The target was a DUF1365 domain-containing protein from Alphaproteobacteria, possibly a single domain of the full protein. Its binding site lay mainly on β-strands, where exposed arginines and histidines surrounded a patch of hydrophobic side chains. The starting binder was a helical minibinder of 69 residues.

Target sequence: MSGDPASAILAGIVRHRRLRPFVHDLRYRVFSLLLDLDELPVLDDRLRLFAYNRRGLFAFHDRDHGPGDGRPLRGWIERVLSDAGIAEKPARIRILCFPRLLGHVFNPISVYFCLDAEGGLIAMLCEVSNTFGLRHVYLLPAEPGDSLANGFRQACDKALHVSPFIDMAMRYRFHVVMRDGRFRMLIHTDDGDGPLLVASHGALAQPLGDRAILRLLIRHPLSSWKIIAGIHWEAWRLWRKGARFRRSPPAPATEVTVAPRRQRERFDRHRGAA

Starting binder: MNWELEKKKLKFYKEGAEKGDPDMAFKFKSQAYEAIIDVEFSDEFSEEEKKEKIKFLDEELEEIEKKNQ

Co-folded model of the target and the binder:
């Protein structure tokens, strides 16, 4: 018996701990979905309360993610992997996201787990968007033997031009574990002055189905609205505190940053090719 | 969850972080946040035990965060 449903509801807590300029520590009780991309049409057909690319109580739309063009996401993910030199095609792709609820969408982060046929992790993609329509994707390659069950850690550096006279390097460190129906994700953000933000999500997984959706809504009828309102309110509050006084760089609709592999010494193979 | 083992892991990472190793500081913070999540969702602990364990973990995090400031 497979112990892991392919698609699940994750019910739990998100914590945002901002360390600078002021300590601001927020916790929200939330729910999210962990969806297998290949299951989306089947879920749409079988469930009454979940819809794929259609109106529904809960809905997932391809246009809310990735390039935003409404095409199925697997092709885009495979291209992102191929462009980064990852030739292996995932046997399964699972996406952690917030669904549309009653037509409302606010999806600040989507995380894609690209899995091989044995359930090993090929790569993780972390897609971050803001309320201004900018998206950025962090591609985090895995090493052989990495899995969600054993825990996956990876770091990614990105230089940001947040000031007209200062280039600021940002370091993002990811840690994700999915084991025994428990999900944990941590994102540490550091800048040149040290630790800046820690975001965490801890949740219990349950199979995605109409009864589970109903139980969630009955138990937490205002949680969806609190999530949407809370996220917008916090983004506004942080903006007004000047903590995000930045000018967005000119960027394409979706930008991808590839984390370096946890590489061994590979310098000599590439020096001679130019 | 094995709470005594978690404390031993945290102590190990904390000692490395105190020596200025940023990877050990990251591992400490990551392990501490994971432990908080595991405690919060545990069926093994009373609500009072959860509060005590989370308080301990938050205090450890605050200590490390101050040193890395």
């Amino acid at each position: 018996m497979s112990g892991d449903p392919a698609s699940a509801i994750l019910a739990g807590i998100v914590r945002h701990r901002r360390l600078r300029p002021f300590v601001h520590d927020l916790r929200y009780r939330v729910f999210s979905l962990l969806l297998d991309l290949d299951e989306l049409p089947v879920l749409d057909d079988r469930l009454r309360l979940f819809a794929y690319n259609r109106r529904g109580l809960f809905a997932f739309h391809d246009r809310d993610h990735g390039p935003g063009d409404g095409r199925p996401l697997r092709g885009w993910i495979e291209r992102v992997l191929s462009d980064a030199g990852i030739a292996e095609k995932p046997a399964r792709i699972r996406i952690l996201c917030f669904p549309r609820l009653l037509g409302h969408v606010f999806n600040p982060i989507s995380v894609y787990f690209c899995l091989d046929a044995e359930g090993g992790l090929i790569a993780m993609l972390c897609e971050v968007s803001n309320t201004f329509g900018l998206r950025h994707v962090y591609l985090l390659p895995a090493e052989p033997g990495d899995s969600l069950a054993n825990g996956f850690r990876q770091a990614c550096d990105k230089a940001l031009h947040v000031s007209p006279f200062i280039d600021m390097a940002m370091r993002y460190r990811f840690h994700v574990v999915m084991r025994d129906g428990r999900f944990r994700m941590l994102i540490h953000t550091d800048d040149g002055d040290g630790p800046l933000l820690v975001a965490s999500h801890g949740a219990l997984a349950q199979p995605l189905g109409d009864r589970a959706i109903l139980r969630l809504l009955i138990r937490h009828p205002l949680s969806s609205w609190k999530i949407i309102a809370g996220i917008h309110w916090e983004a506004w509050r942080l903006w007004r505190k000047g903590a995000r006084f930045r000018r967005s760089p000119p960027a394409p609709a979706t930008e991808v940053t590839v984390a370096p592999r946890r590489q061994r010494e590979r310098f000599d193979r590439h020096r001679g090719a130019a | 969850m094995n709470w005594e083992l978690e404390k031993k892991k945290l102590k190990f990472y904390k000692e490395g972080a105190e020596k200025g190793d940023p990877d050990m500081a990251f591992k400490f913070k990551s392990q501490a946040y994971e432990a908080i999540i595991d405690v919060e969702f545990s069926d093994e602990f009373s609500e009072e035990e959860k509060k005590e364990k989370i308080k301990f973990l938050d205090e450890e995090l605050e200590e490390i965060e101050k040193k890395n400031q």

Every structure here, and every gain, loss or lack of change in binding, was computed rather than measured. Each mutant was built on and compared with the template, meaning the best design up to that point.

## Mutant 1: S30A/E40V/S42D

The S30A/E40V/S42D mutant was predicted to bind less strongly than the starting template. On binder helix 2, S30 had hydrogen-bonded to target H175, while E40 had lain against target I13 and formed a salt bridge with R27. The binder's loop residue S42 had only grazed target R182. Alanine and valine cannot make those polar bonds, but the mutant could not be placed reliably on the target, and no single swap could be blamed.

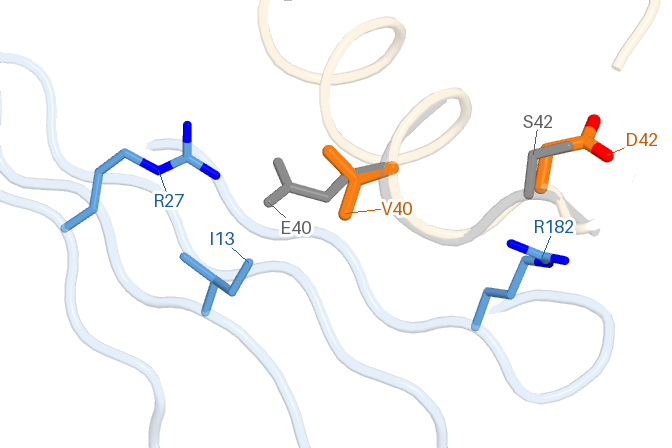
E40V and S42D laid onto the template's pose near target I13, R27 and R182, with old side chains in gray, new ones in orange and target residues in blue. The close-ups each come from a single predicted structure, whose polar contacts are dashed; some don't hold up in repeat predictions, and the text doesn't count them.

## Mutant 2: F26V

With F26V, modelled binding was impaired. The F26 ring, on binder helix 2, had rested against target R173 and H188. A flat aromatic face suits guanidinium and imidazole groups, and the short, branched valine probably could not cover them. The mutant's binding position was uncertain.

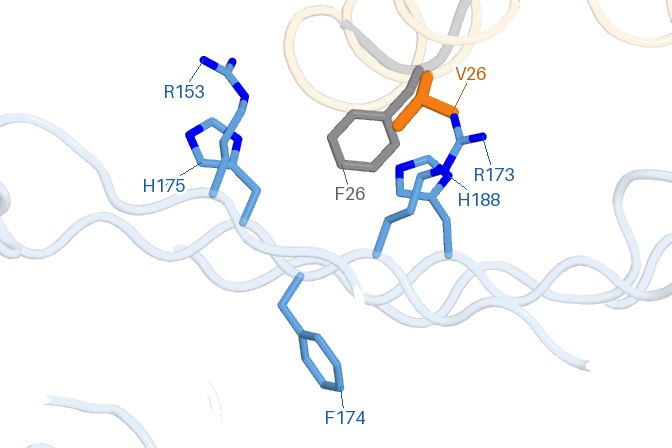
F26V laid onto the template's pose, with target R173, H175 and H188.

## Mutant 3: L5K

In silico, L5K raised affinity by a large margin. Position 5 lay on binder helix 1, and neither leucine nor lysine kept any consistent contact with the target, so the interface did not explain the gain. Lysine may have suited the binder's own surface or fold better. This mutant became the template.

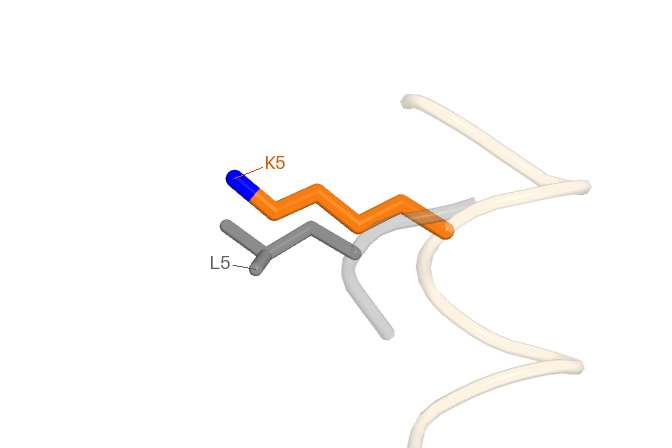
L5K, with no target residue close enough to be drawn.

## Mutant 4: D38G

The D38G mutant was expected to bind far less tightly than the template. D38, on binder helix 2, had formed a salt bridge with target R184, and without it no dependable binding position emerged. Glycine both removes the charge and tends to destabilize helices, so either effect could have contributed.

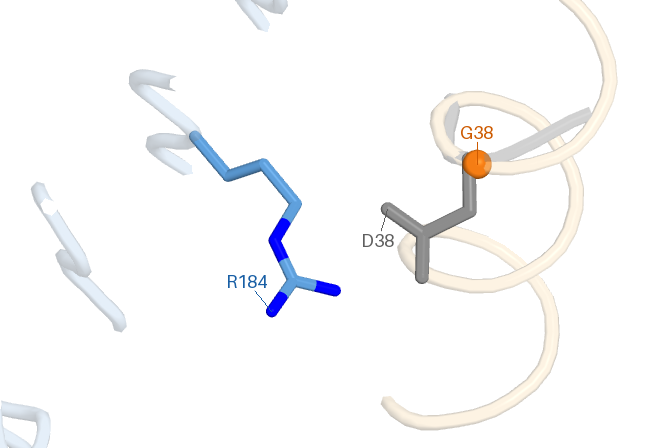
D38G laid onto the template's pose beside target R184.

## Mutant 5: F26Q/D38F/D58Q

With F26Q/D38F/D58Q, predicted binding weakened sharply. Binder F26 had contacted target R173, H175 and H188, D38 had paired with target R184, and D58 on helix 3 had paired with target R15. The swaps removed that ring and both negative charges together. The resulting complex was too uncertain to interpret, and the cost could not be divided among them.

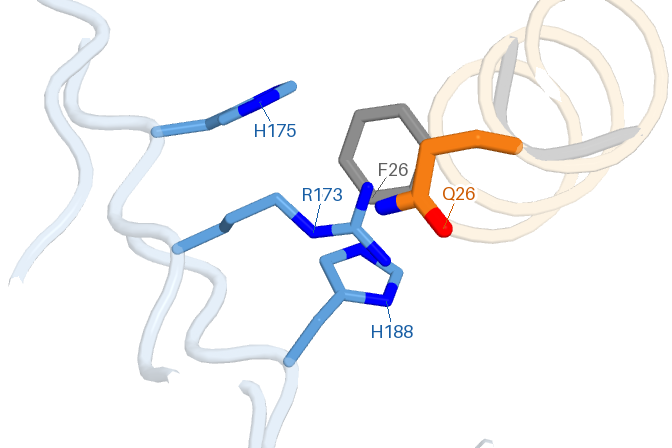
F26Q laid onto the template's pose, with target R173, H175 and H188.

## Mutant 6: E65L

For E65L, computed binding deteriorated greatly. E65, near the end of binder helix 3, had formed a salt bridge with target R17 and touched L19. Leucine might seem a natural partner for L19, but it offers nothing to the arginine's charge, and the mutant found no convincing placement. The ion pair was probably the more valuable contact.

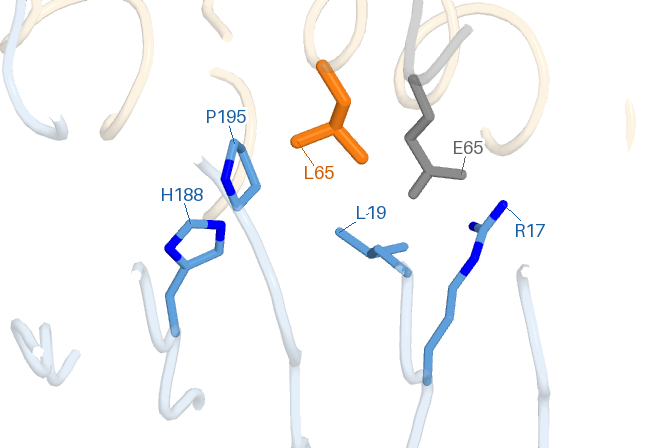
E65L with target R17, L19, H188 and P195.

## Mutant 7: E65D

The E65D mutant appeared in the prediction to bind less strongly than the template. Aspartate kept both the salt bridge to target R17 and the contact with L19, so no missing partner explained the drop. The loss was smaller than with leucine, suggesting that charge mattered most, while glutamate's longer reach or greater helix preference also helped.

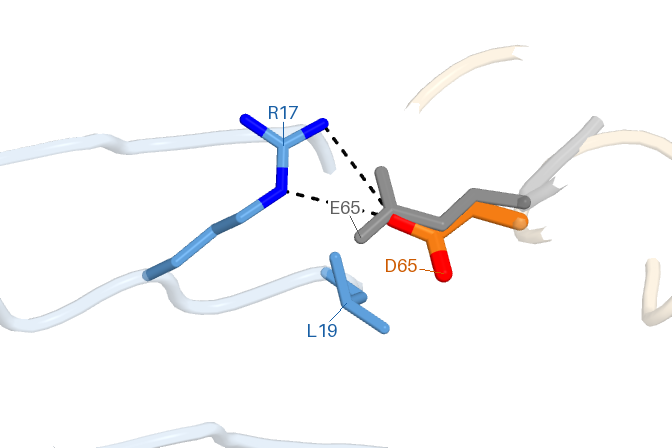
E65D beside target R17 and L19.

## Mutant 8: F41L

With F41L, modelled binding improved. At the end of binder helix 2, F41 had lain across target G12, I13, G202, A203 and L204, with its backbone hydrogen-bonded to R182. Leucine gave up G12 and I13 but kept the rest. A smaller, more flexible hydrophobic side chain may have fitted this patch more comfortably, despite touching less of it. F41L joined L5K in the template.

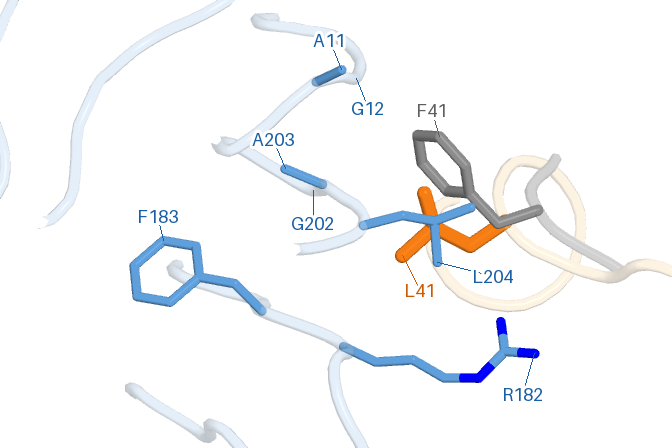
F41L with target G12, R182, G202, A203 and L204.

## Mutant 9: I37V/I54T/E62R

In silico, I37V/I54T/E62R lowered affinity severely. On binder helix 2, I37 had pressed against target R184 and L186, whereas valine touched G202 instead. On helix 3, threonine lost the faint contact between I54 and target R27. E62 had brushed target R17, and its replacement put a positive charge beside that arginine.

The binder also shifted. Its K29 came close to the like-charged target R173 and its E40 paired with target R27, while the Y33 contact with target H188, the E34 contact with target L186 and the L41 backbone bond to target R182 were lost. Repulsion and poorer packing were both plausible causes, but neither was isolated.

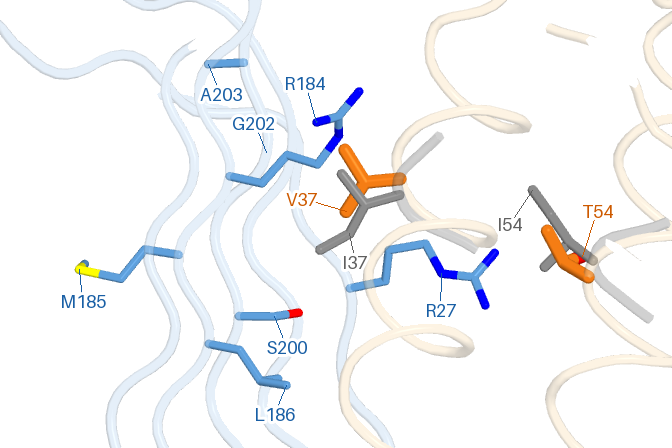
I37V and I54T with target R27, R184, L186 and G202.

## Mutant 10: F26Y

The F26Y mutant was expected to bind about as well as the template. Tyrosine met target R173 and H188 just as phenylalanine had, and its hydroxyl brought no evident benefit. Alongside the valine result, this suggested that the ring was what counted. The template kept F26.

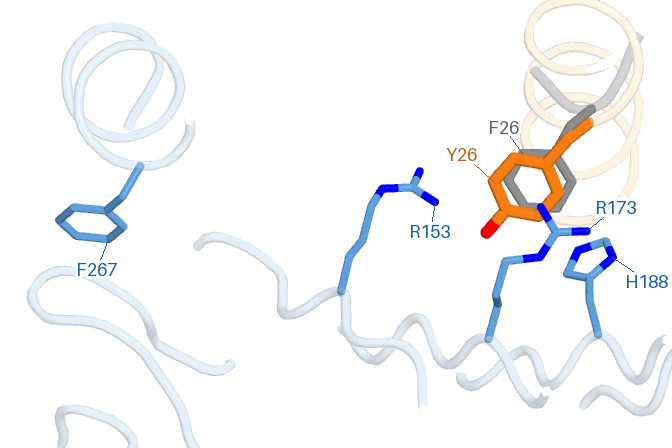
F26Y with target R153, R173 and H188.

## Mutant 11: S30T/Y33Q/L41Y

With S30T/Y33Q/L41Y, predicted binding fell steeply. Binder Y33, in the middle of helix 2, had hydrogen-bonded to target R17 and nestled against R17, L186, H188 and V198. Binder S30 had only skimmed target L186 and H188, and L41 had covered target G202 to L204. Glutamine lacks tyrosine's broad face, and position 41 regained a bulky ring. Either might have hurt, but with three swaps and no trustworthy placement the cause remained open.

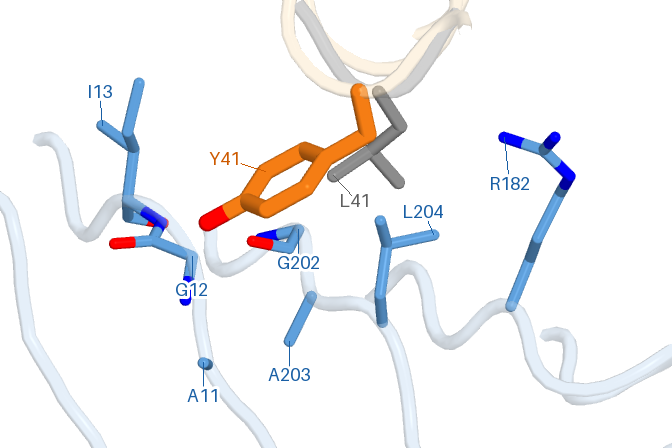
L41Y laid onto the template's pose, with target I13, R182, G202 and L204.

## Mutant 12: S30L

For S30L, computed binding declined relative to the template. Leucine traded serine's light touch on target L186 and H188 for a contact with H175, and binder E40 gained a salt bridge to target R27. These added contacts did not account for a loss. Leucine may have been too bulky for the space.

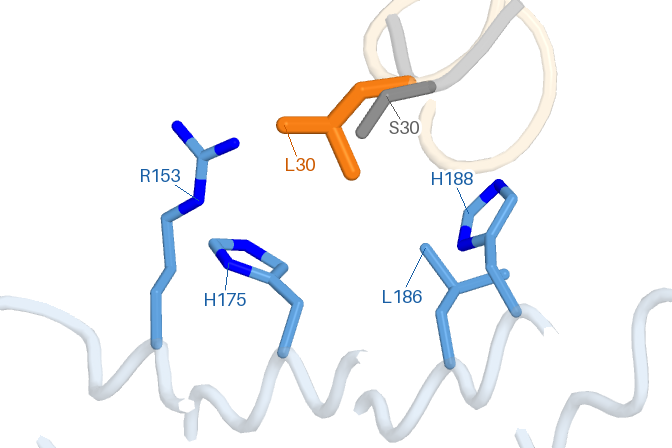
S30L with target R153, H175, L186 and H188.

## Mutant 13: K29R/E40D/L61I

The K29R/E40D/L61I mutant was predicted to bind more strongly than the template. On binder helix 2, K29 had hardly reached target P195. Arginine settled against it and formed a salt bridge with target D190, although it also approached the like-charged R173. Binder E40 had touched target I13, whereas aspartate paired with the target's own R29. Position 61, on helix 3, made no lasting target contact before or after, and binder Y33 lost touch with target H188.

The new ion pairs may have outweighed the drawbacks, though no swap was tested alone. All three were carried into the template.

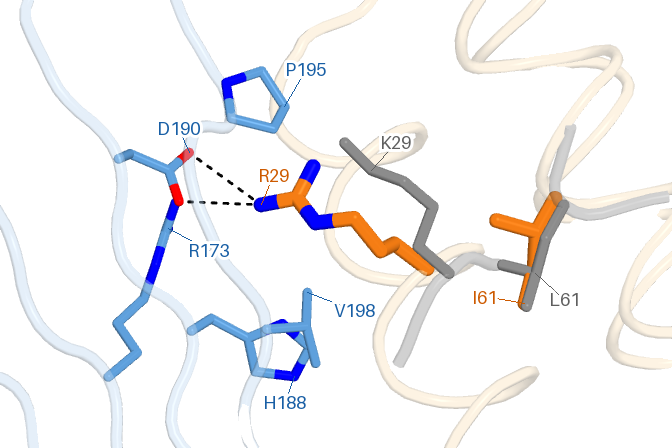
K29R and L61I with target R173, D190, P195 and V198.

## Mutant 14: E34T

With E34T, modelled binding was essentially unchanged. E34, on binder helix 2, had formed salt bridges with target R153 and R184, hydrogen-bonded to H175 and touched L186. Threonine kept only a contact with R184, and binder D43 also lost its salt bridge to target R182. The contacts did not explain such tolerance, though the cost of stripping water from charged groups can cancel much of their attraction. The template kept E34.

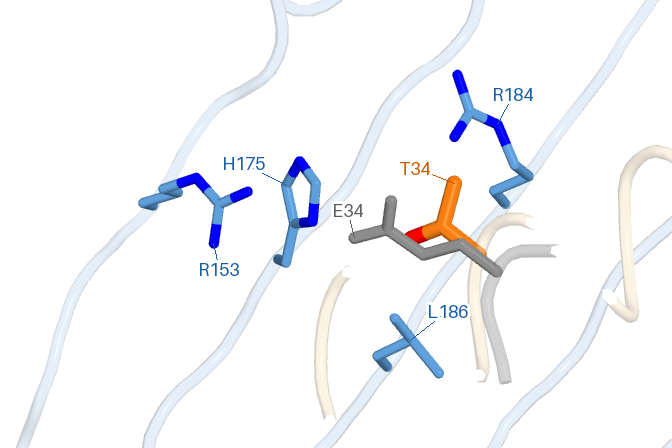
E34T with target R153, H175, R184 and L186.

## Mutant 15: D58N

In silico, D58N reduced affinity. D58, on binder helix 3, had formed salt bridges with target R15 and R27, whereas the neutral asparagine touched and hydrogen-bonded to R17. Binder E65 lost its salt bridge to target R17, D43 lost its bridge to target R182, and Y33 left target R15. Binder I36, I37 and D40 gained contacts with target R15, S200 and I13, respectively, but these apparently did not compensate. Since the two side chains are similar in size, the missing charge was the likely cause.

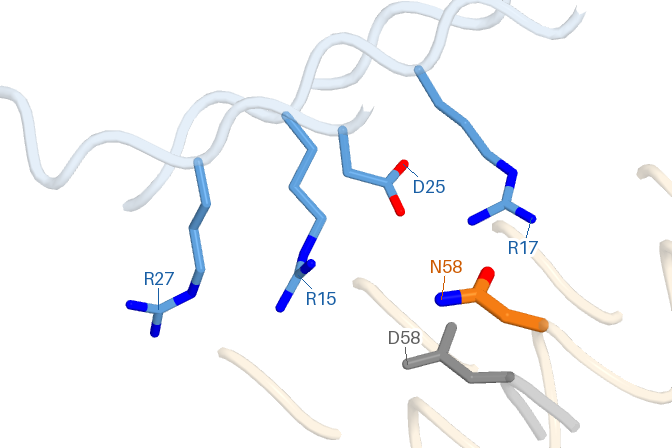
D58N with target R15, R17 and R27.

## The best design and what the target wanted

The best design was mutant 13, carrying L5K/K29R/E40D/F41L/L61I. It had a confidently modelled interface and was predicted to bind far better than the starting binder.

Final binder: MNWEKEKKKLKFYKEGAEKGDPDMAFKFRSQAYEAIIDVDLSDEFSEEEKKEKIKFLDEEIEEIEKKNQ

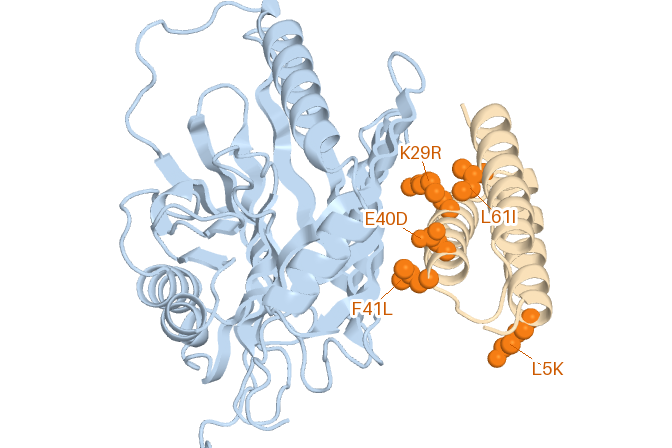
The whole final complex, with the target in pale blue, the binder in pale orange and side chains that differ from the start as orange spheres.

The predictions favored a binder that laid rings and hydrophobic side chains along the strands and met the surrounding arginines with acids. On binder helix 2, they preferred phenylalanine or tyrosine at 26, against target R173 and H188, and leucine over phenylalanine at 41, against target G202 to L204. Binder Y33 and I37 covered the area around target L186, though they were changed only in combinations.

The best-supported acids were binder D38 for target R184, D58 for target R15 and R27, and E65 for target R17. Binder R29 and D40, facing target D190 and R29 respectively, were favored as part of a joint change. Binder E34 could give way to threonine, and away from the interface lysine was strongly preferred to leucine at 5.

The predictions argued against neutralizing the acids at binder positions 38, 58 and 65, shortening E65, replacing the ring at 26 with valine, or putting leucine at 30. More tentatively, they disfavored a positive charge at 62, beside target R17.